# Substitutions in a minibinder against a Chloroflexota Fe-S metabolism associated domain-containing protein

The target was an Fe-S metabolism associated domain-containing protein from Chloroflexota.

Target sequence: MSSYPPKLTELIEDFQSITDRTERAEALIEIADRFPGVRVPGHIAQKPYPEENHVTFCESDAYVWAIDNPDGTVKFYFDVLNPQGLSAMAMSVVLDEAYSNQPLDYAAALDTELVFKLFGREISMGKGQGLMGIVAMVRDAAQKRLRKPE

Starting binder sequence: MERLIRIFEKRAREDPEEFIDFAISVLRELGGFDERIARRVKEIAEKNGIDFDYEEFRRILEEQ

All structures and binding effects described here were computed, and none was measured.

## p.Leu4Tyr

Leu4, in the binder's first helix, lay against target Thr22 and Glu26 and formed a backbone hydrogen bond with the latter. Bearing the p.Leu4Tyr substitution, the binder was predicted to bind less strongly than the starting design. It could not be placed reliably on the target, perhaps because the aromatic ring was too bulky for the space leucine had filled.

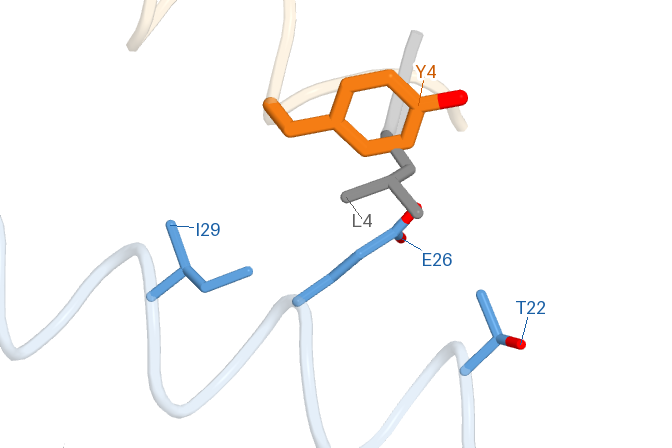
The p.Leu4Tyr site with target Thr22, Glu26 and Ile29, showing the old side chain in gray, the new one in orange and target residues in blue. Dashes in these pictures mark polar contacts in a single prediction; some don't hold up in repeat predictions, and the text doesn't count them.

## p.Glu29Asp

Glu29, in the binder's second helix, formed a salt bridge with target Lys127 and a backbone hydrogen bond with target Arg21. With p.Glu29Asp, binding was expected to decrease relative to the starting design. No dependable binding geometry emerged. Aspartate keeps the charge on a shorter side chain, which suggested that reach mattered here.

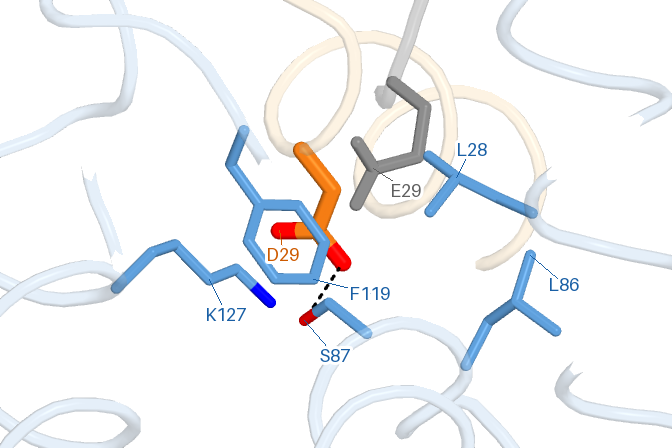
The p.Glu29Asp site with target Leu28, Leu86, Ser87, Phe119 and Lys127.

## p.Arg28Leu

Binder Arg28, in the second helix, was hydrogen-bonded to Gln84 in a target loop. The p.Arg28Leu mutant was predicted to bind about as avidly as the starting design and was not kept. Leucine gave up the hydrogen bond and only grazed target Lys127, so that bond probably contributed little.

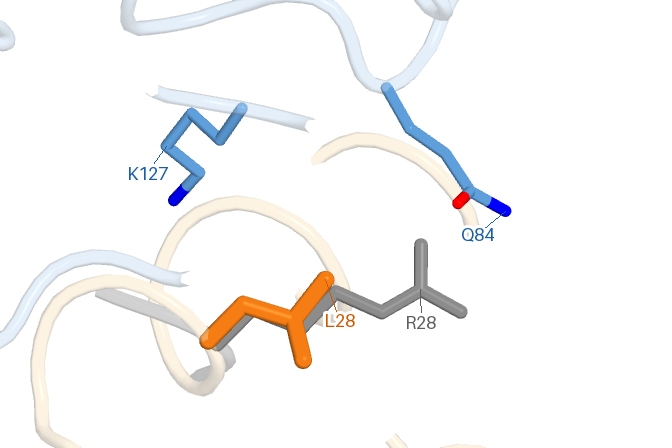
The p.Arg28Leu site with target Gln84 and Lys127.

## p.Phe22Val

Binder Phe22, in the second helix, rested against Ile29 on a target helix. Following p.Phe22Val, the target was expected to be bound worse than by the starting design. The variant's position on the target was uncertain. Valine is smaller than phenylalanine and may have left this hydrophobic contact underfilled.

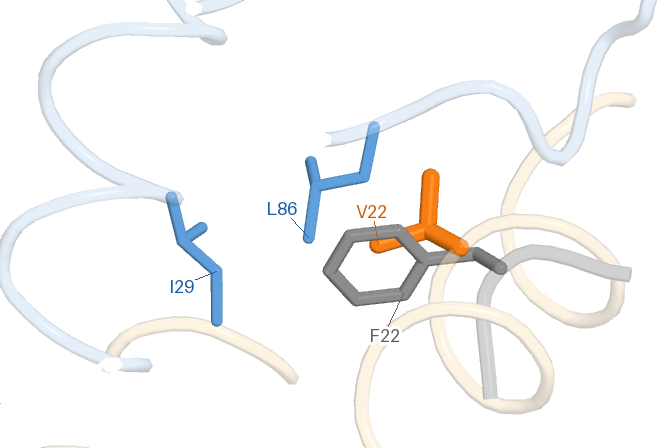
The p.Phe22Val site with target Ile29 and Leu86.

## p.Glu29Arg

This substitution reversed the charge of binder Glu29, the salt-bridge partner of target Lys127. It yielded a binder predicted to grip the target less firmly than the starting design. No reliable complex was obtained. A long, positively charged side chain may have been poorly accommodated near that lysine and the neighboring hydrophobic residues.

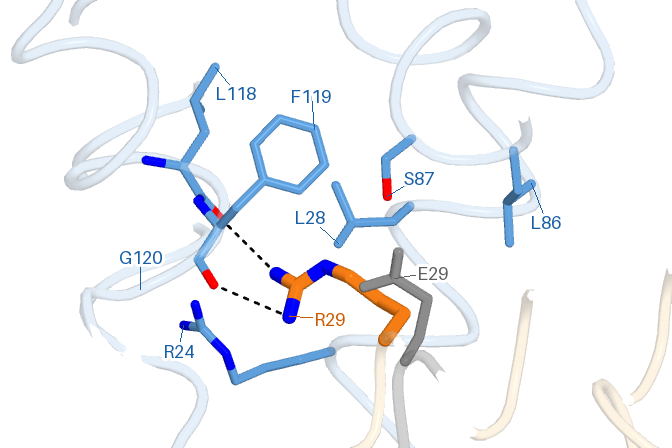
The p.Glu29Arg site with target residues including Arg24, Leu28, Leu86 and Phe119.

## p.Met1Leu

Met1, at the binder's amino terminus, only brushed target Thr22 and Glu26. Bearing p.Leu in place of Met at this position, the binder had essentially unchanged predicted binding strength, and the starting design stayed in place. Leucine made no lasting contact with the target, consistent with a peripheral position.

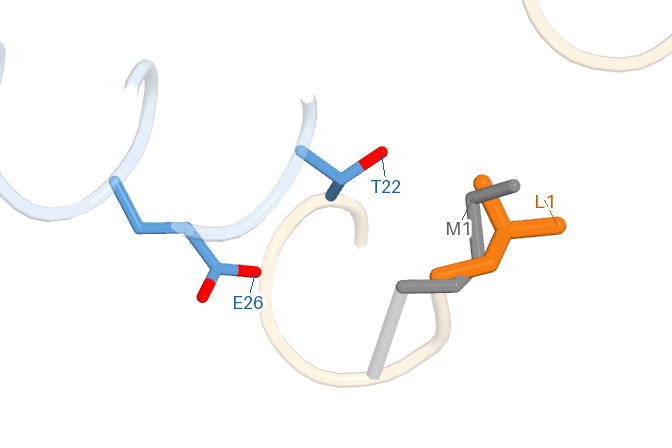
The p.Met1Leu site with target Thr22 and Glu26.

## p.Leu30Met

Binder Leu30, in the second helix, sat against Arg21, Thr22 and Ala25 of a target helix and made a backbone hydrogen bond with Arg21. With p.Leu30Met, binding was expected to increase, and the variant became the best design so far. Methionine kept the hydrogen bond and the packing against Thr22 and Ala25. The contacts did not explain the gain, although an unbranched, flexible side chain may have fitted this surface more easily.

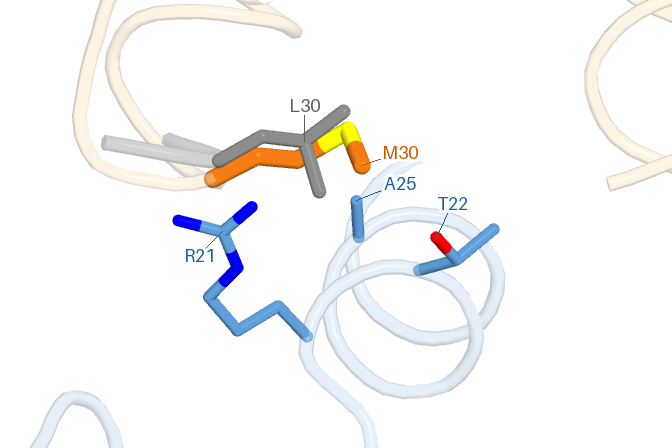
The p.Leu30Met site with target Arg21, Thr22 and Ala25.

## p.Asp21Tyr

Binder Asp21, in the second helix, contacted target loop residues Pro83 and Gln84 and was hydrogen-bonded to Gln84. The p.Asp21Tyr mutant was predicted to bind less avidly than the best design so far. Tyrosine still touched Gln84 but lost the hydrogen bond and the Pro83 contact, suggesting that a compact hydrogen-bond acceptor suited this loop better.

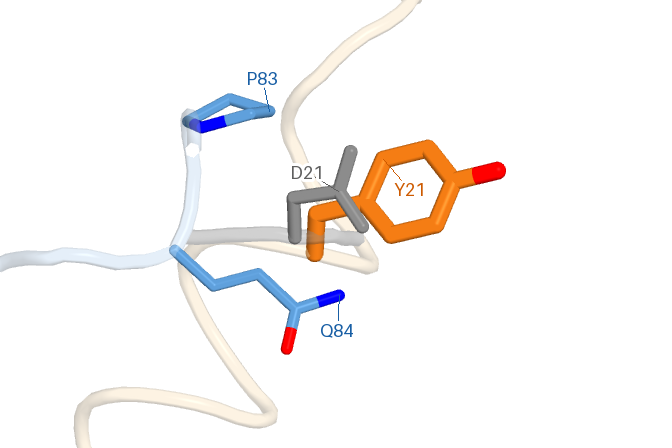
The p.Asp21Tyr site with target Pro83 and Gln84.

## p.Arg3Met

Binder Arg3, in the first helix, lay along target Glu26 and formed a salt bridge with target Glu30. Following p.Arg3Met, the target was expected to be bound worse than by the best design so far. Methionine retained only the Glu26 contact. Elsewhere, binder Asp21 lost touch with target Pro83, and binder Arg28 lost its hydrogen bond to target Gln84. Removing a positive charge opposite this acidic surface was a likely cause.

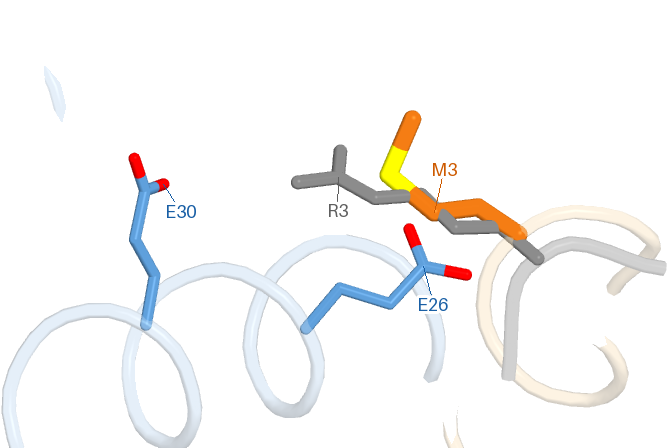
The p.Arg3Met site with target Glu26 and Glu30.

## p.Val26Phe

Binder Val26, in the second helix, made a hydrophobic contact with target Ile29. The p.Val26Phe substitution yielded a binder predicted to grip the target far less firmly than the best design so far. It had no well-defined placement, probably because the large ring could not fit where the binder and target helices met.

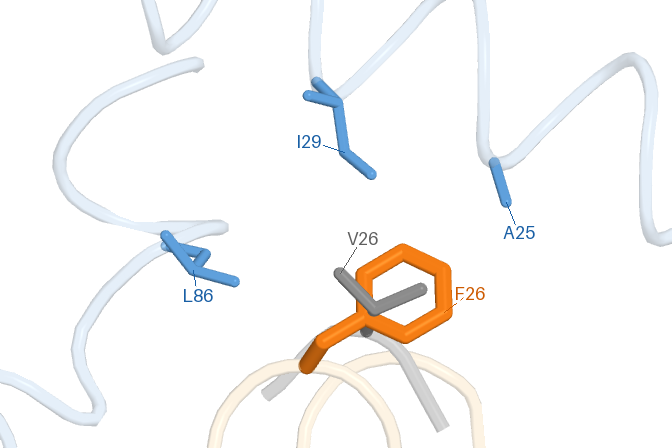
The p.Val26Phe site with target Ala25, Ile29 and Leu86.

## p.Asp15Glu + p.Arg28Val

Binder Asp15 lay in a loop without stable target contact, while binder Arg28 was hydrogen-bonded to target Gln84. Bearing p.Asp15Glu + p.Arg28Val, the binder was predicted to bind more strongly than the best design so far, and both substitutions were carried forward. Glu15 remained off the interface, and Val28 lightly touched target Lys127. These contacts offered no clear explanation, and neither substitution was tested alone, so neither could be given the credit.

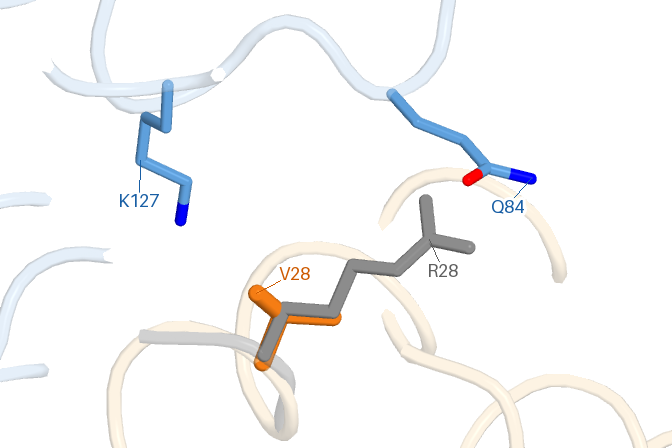
The p.Arg28Val site with target Gln84 and Lys127.

## p.Asp51Pro

Binder Asp51 occupied a loop and had no persistent contact with the target. With p.Asp51Pro, binding was expected to stay about level with the best design so far, which was retained. Proline likewise stayed clear of the target, and the loop apparently tolerated its more rigid backbone.

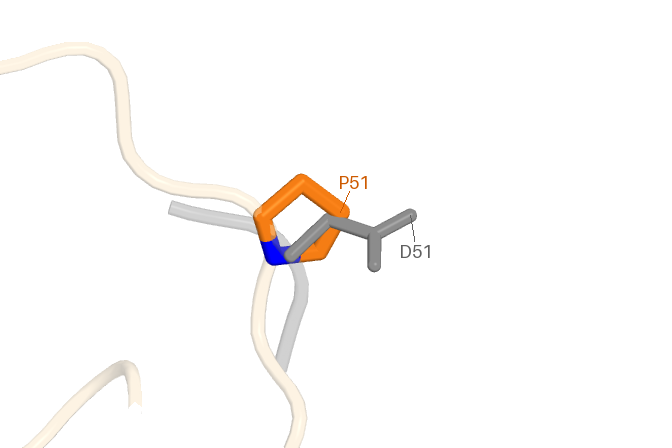
The p.Asp51Pro site, with no target residue near enough to be drawn.

## p.Arg3Gln + p.Leu4His

Binder Arg3 and Leu4 both lay against target Glu26, with Leu4 also making a backbone hydrogen bond to it and touching target Thr22. The p.Arg3Gln + p.Leu4His mutant was predicted to bind far less avidly than the best design so far. No trustworthy bound arrangement was found. Losing a positive charge and an aliphatic side chain together may have unseated the first helix, but their effects could not be separated.

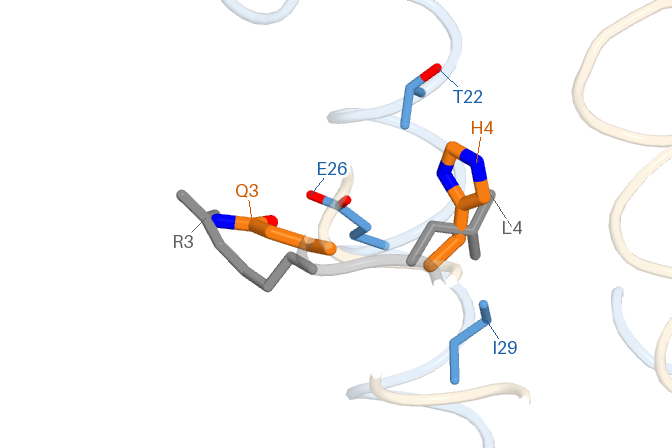
The p.Arg3Gln + p.Leu4His variant laid onto the earlier design's pose, with target Thr22, Glu26 and Ile29.

## p.Glu29Trp

In the best design so far, binder Glu29 touched target Leu28 and formed a salt bridge with target Lys127. Following p.Glu29Trp, the target was expected to be bound far worse. Tryptophan contacted target Leu28, Ser87 and Phe119, and the salt bridge was gone. Although it reached hydrophobic partners, the rigid indole ring was probably too large to fit well among them.

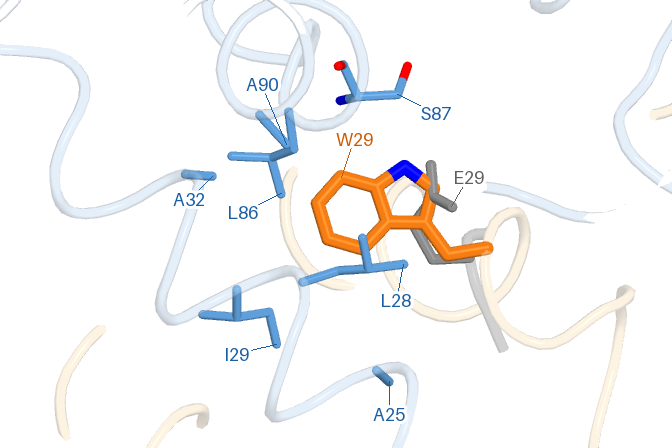
The p.Glu29Trp site with target residues including Ala25, Leu28, Leu86 and Ser87.

## p.Ile24Ser

Binder Ile24, in the second helix, leaned against target Gln84. The p.Ile24Ser substitution yielded a binder predicted to grip less firmly than the best design so far. Serine made no stable target contact, and binder Asp21 lost both its packing and its hydrogen bond with Gln84, although binder Glu29 gained a hydrogen bond to target Ser87. The bulk of isoleucine may have helped hold Gln84 against Asp21.

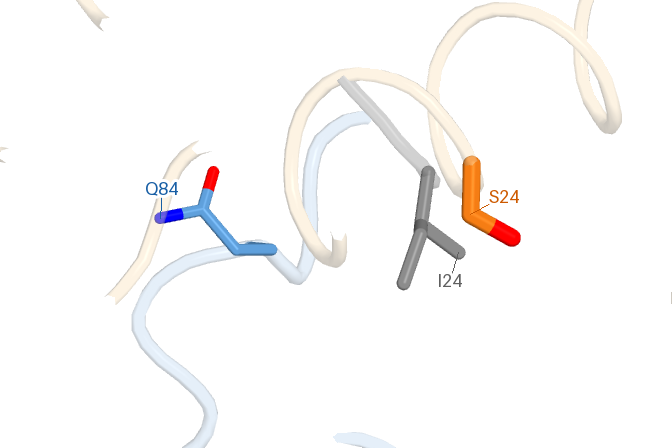
The p.Ile24Ser site with target Gln84.

## p.Phe22Leu

Leucine replaced binder Phe22, whose ring rested on target Ile29. Bearing p.Phe22Leu, the binder was predicted to bind less strongly than the best design so far. Leucine still touched Ile29, so the contacts alone did not account for the decline. Together with the valine result, this suggested a need for the larger, aromatic side chain.

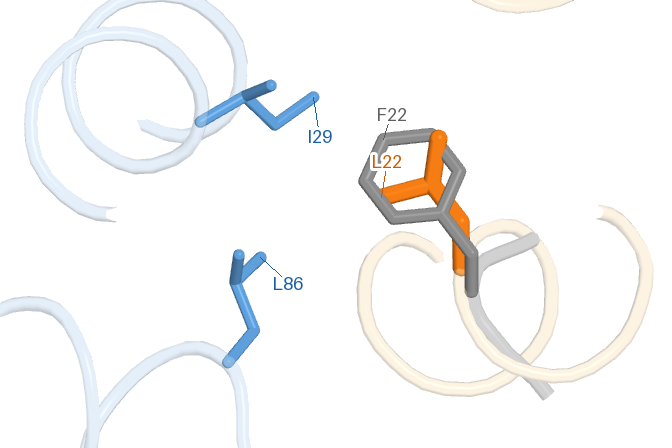
The p.Phe22Leu site with target Ile29 and Leu86.

## p.Ser25Gly

Binder Ser25, in the second helix, sat against target Gln84. With p.Ser25Gly, binding was expected to increase relative to the best design so far, and the substitution was kept. Glycine only skimmed target Gln84 and Leu86, but binder Glu29 gained packing against target Leu86 and Ser87 and a hydrogen bond to Ser87. Glycine usually destabilizes helices, yet removing the side chain here may have let the binder settle closer to the target.

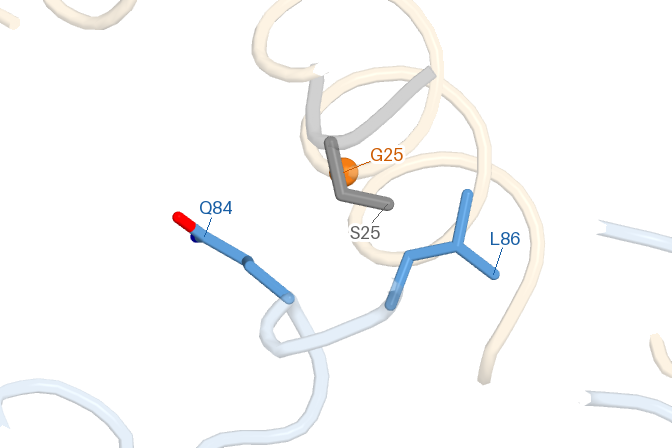
The p.Ser25Gly site with target Gln84 and Leu86.

## p.Met30Leu

This substitution restored leucine in place of binder Met30, which now contacted target Arg21, Thr22 and Ala25 and made a backbone hydrogen bond with Arg21. The p.Met30Leu mutant was predicted to bind less avidly than the best design so far, so methionine stayed. Leucine made the same contacts, but binder Glu29 no longer packed against target Ser87, and binder Asp34 lost a salt bridge with target Arg21. Methionine's advantage may therefore have lain in how it seated the surrounding residues.

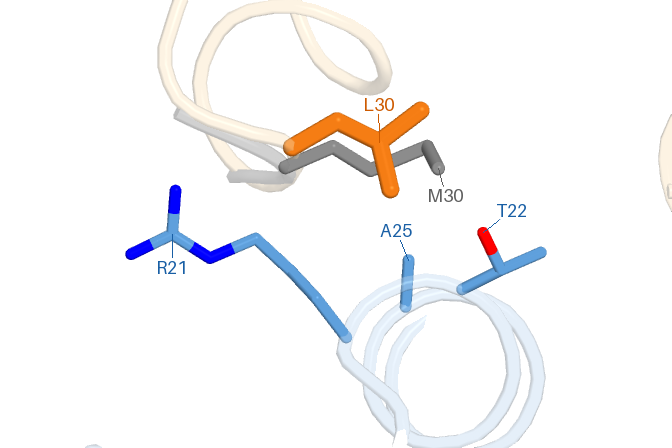
The p.Met30Leu site with target Arg21, Thr22 and Ala25.

## p.Glu29Met

Binder Glu29 now lay against target Leu28, Leu86 and Ser87, with a hydrogen bond to Ser87 and a salt bridge to target Lys127. Following p.Glu29Met, the target was expected to be bound better than by the best design so far, and the substitution was adopted. Methionine gave up both polar interactions and nestled among target Ala25, Leu28, Leu86, Ser87 and Phe119. Binder Phe22 and Val26 gained contact with target Leu86, and binder Val28 settled against target Lys127. This largely hydrophobic site seemed to prefer a flexible, nonpolar side chain of roughly glutamate's length, which would also explain the results with aspartate, arginine and tryptophan.

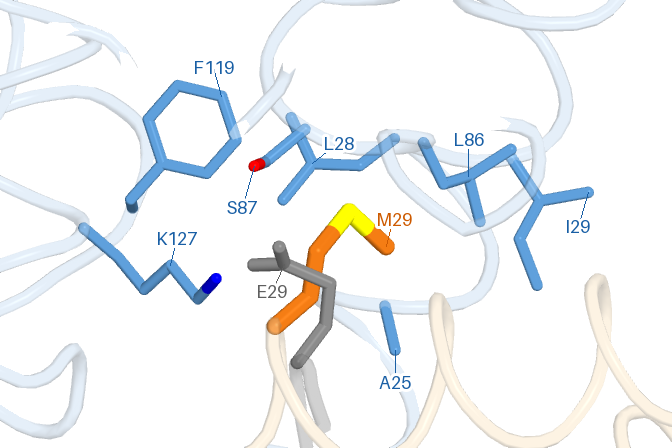
The p.Glu29Met site with target residues including Ala25, Leu28, Leu86, Ser87 and Phe119.

## The resulting design and the target's preferences

The best design overall carried p.Asp15Glu + p.Ser25Gly + p.Arg28Val + p.Glu29Met + p.Leu30Met. It was predicted to bind far better than the starting design, and its interface was modelled with confidence.

Final binder sequence: MERLIRIFEKRAREEPEEFIDFAIGVLVMMGGFDERIARRVKEIAEKNGIDFDYEEFRRILEEQ

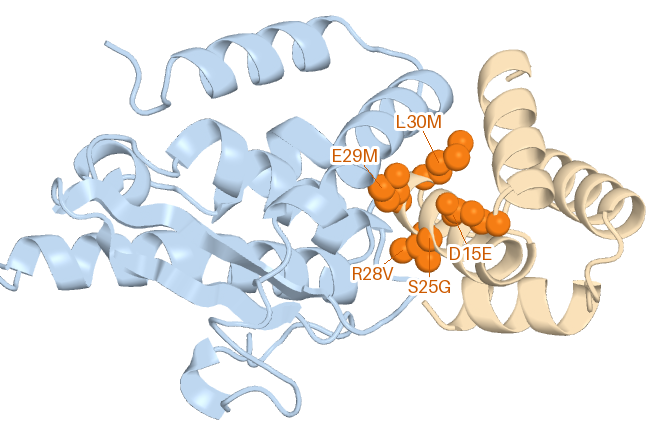
The whole final complex, with the target in pale blue, the binder in pale orange and side chains that differ from the start as orange spheres.

The predictions favored a hydrophobic center on the binder's second helix. Aromatic Phe22 and compact Val26 covered target Ile29 and Leu86, while flexible Met29 reached target Leu28 and Phe119, and Met30 lay over target Arg21, Thr22 and Ala25. Glycine was preferred to serine at binder position 25, and Met29 was examined only with that glycine present.

Around this center, the predictions favored a positive binder Arg3 opposite target Glu26 and Glu30, an aliphatic Leu4 beside it, and binder Asp21 and Ile24 to hydrogen-bond with and support target Gln84. Salt bridges from binder Arg11 to target Asp33 and from binder Asp34 to target Arg21 were present but never tested by substitution. Binder position 28 did not need arginine, and the substitutions at positions 1 and 51 made little difference.

The binder changes to avoid, according to the predictions, were large rings at positions 4, 21, 26 and 29, smaller side chains at 22 and 24, aspartate or arginine at 29, and loss of the positive charge at 3.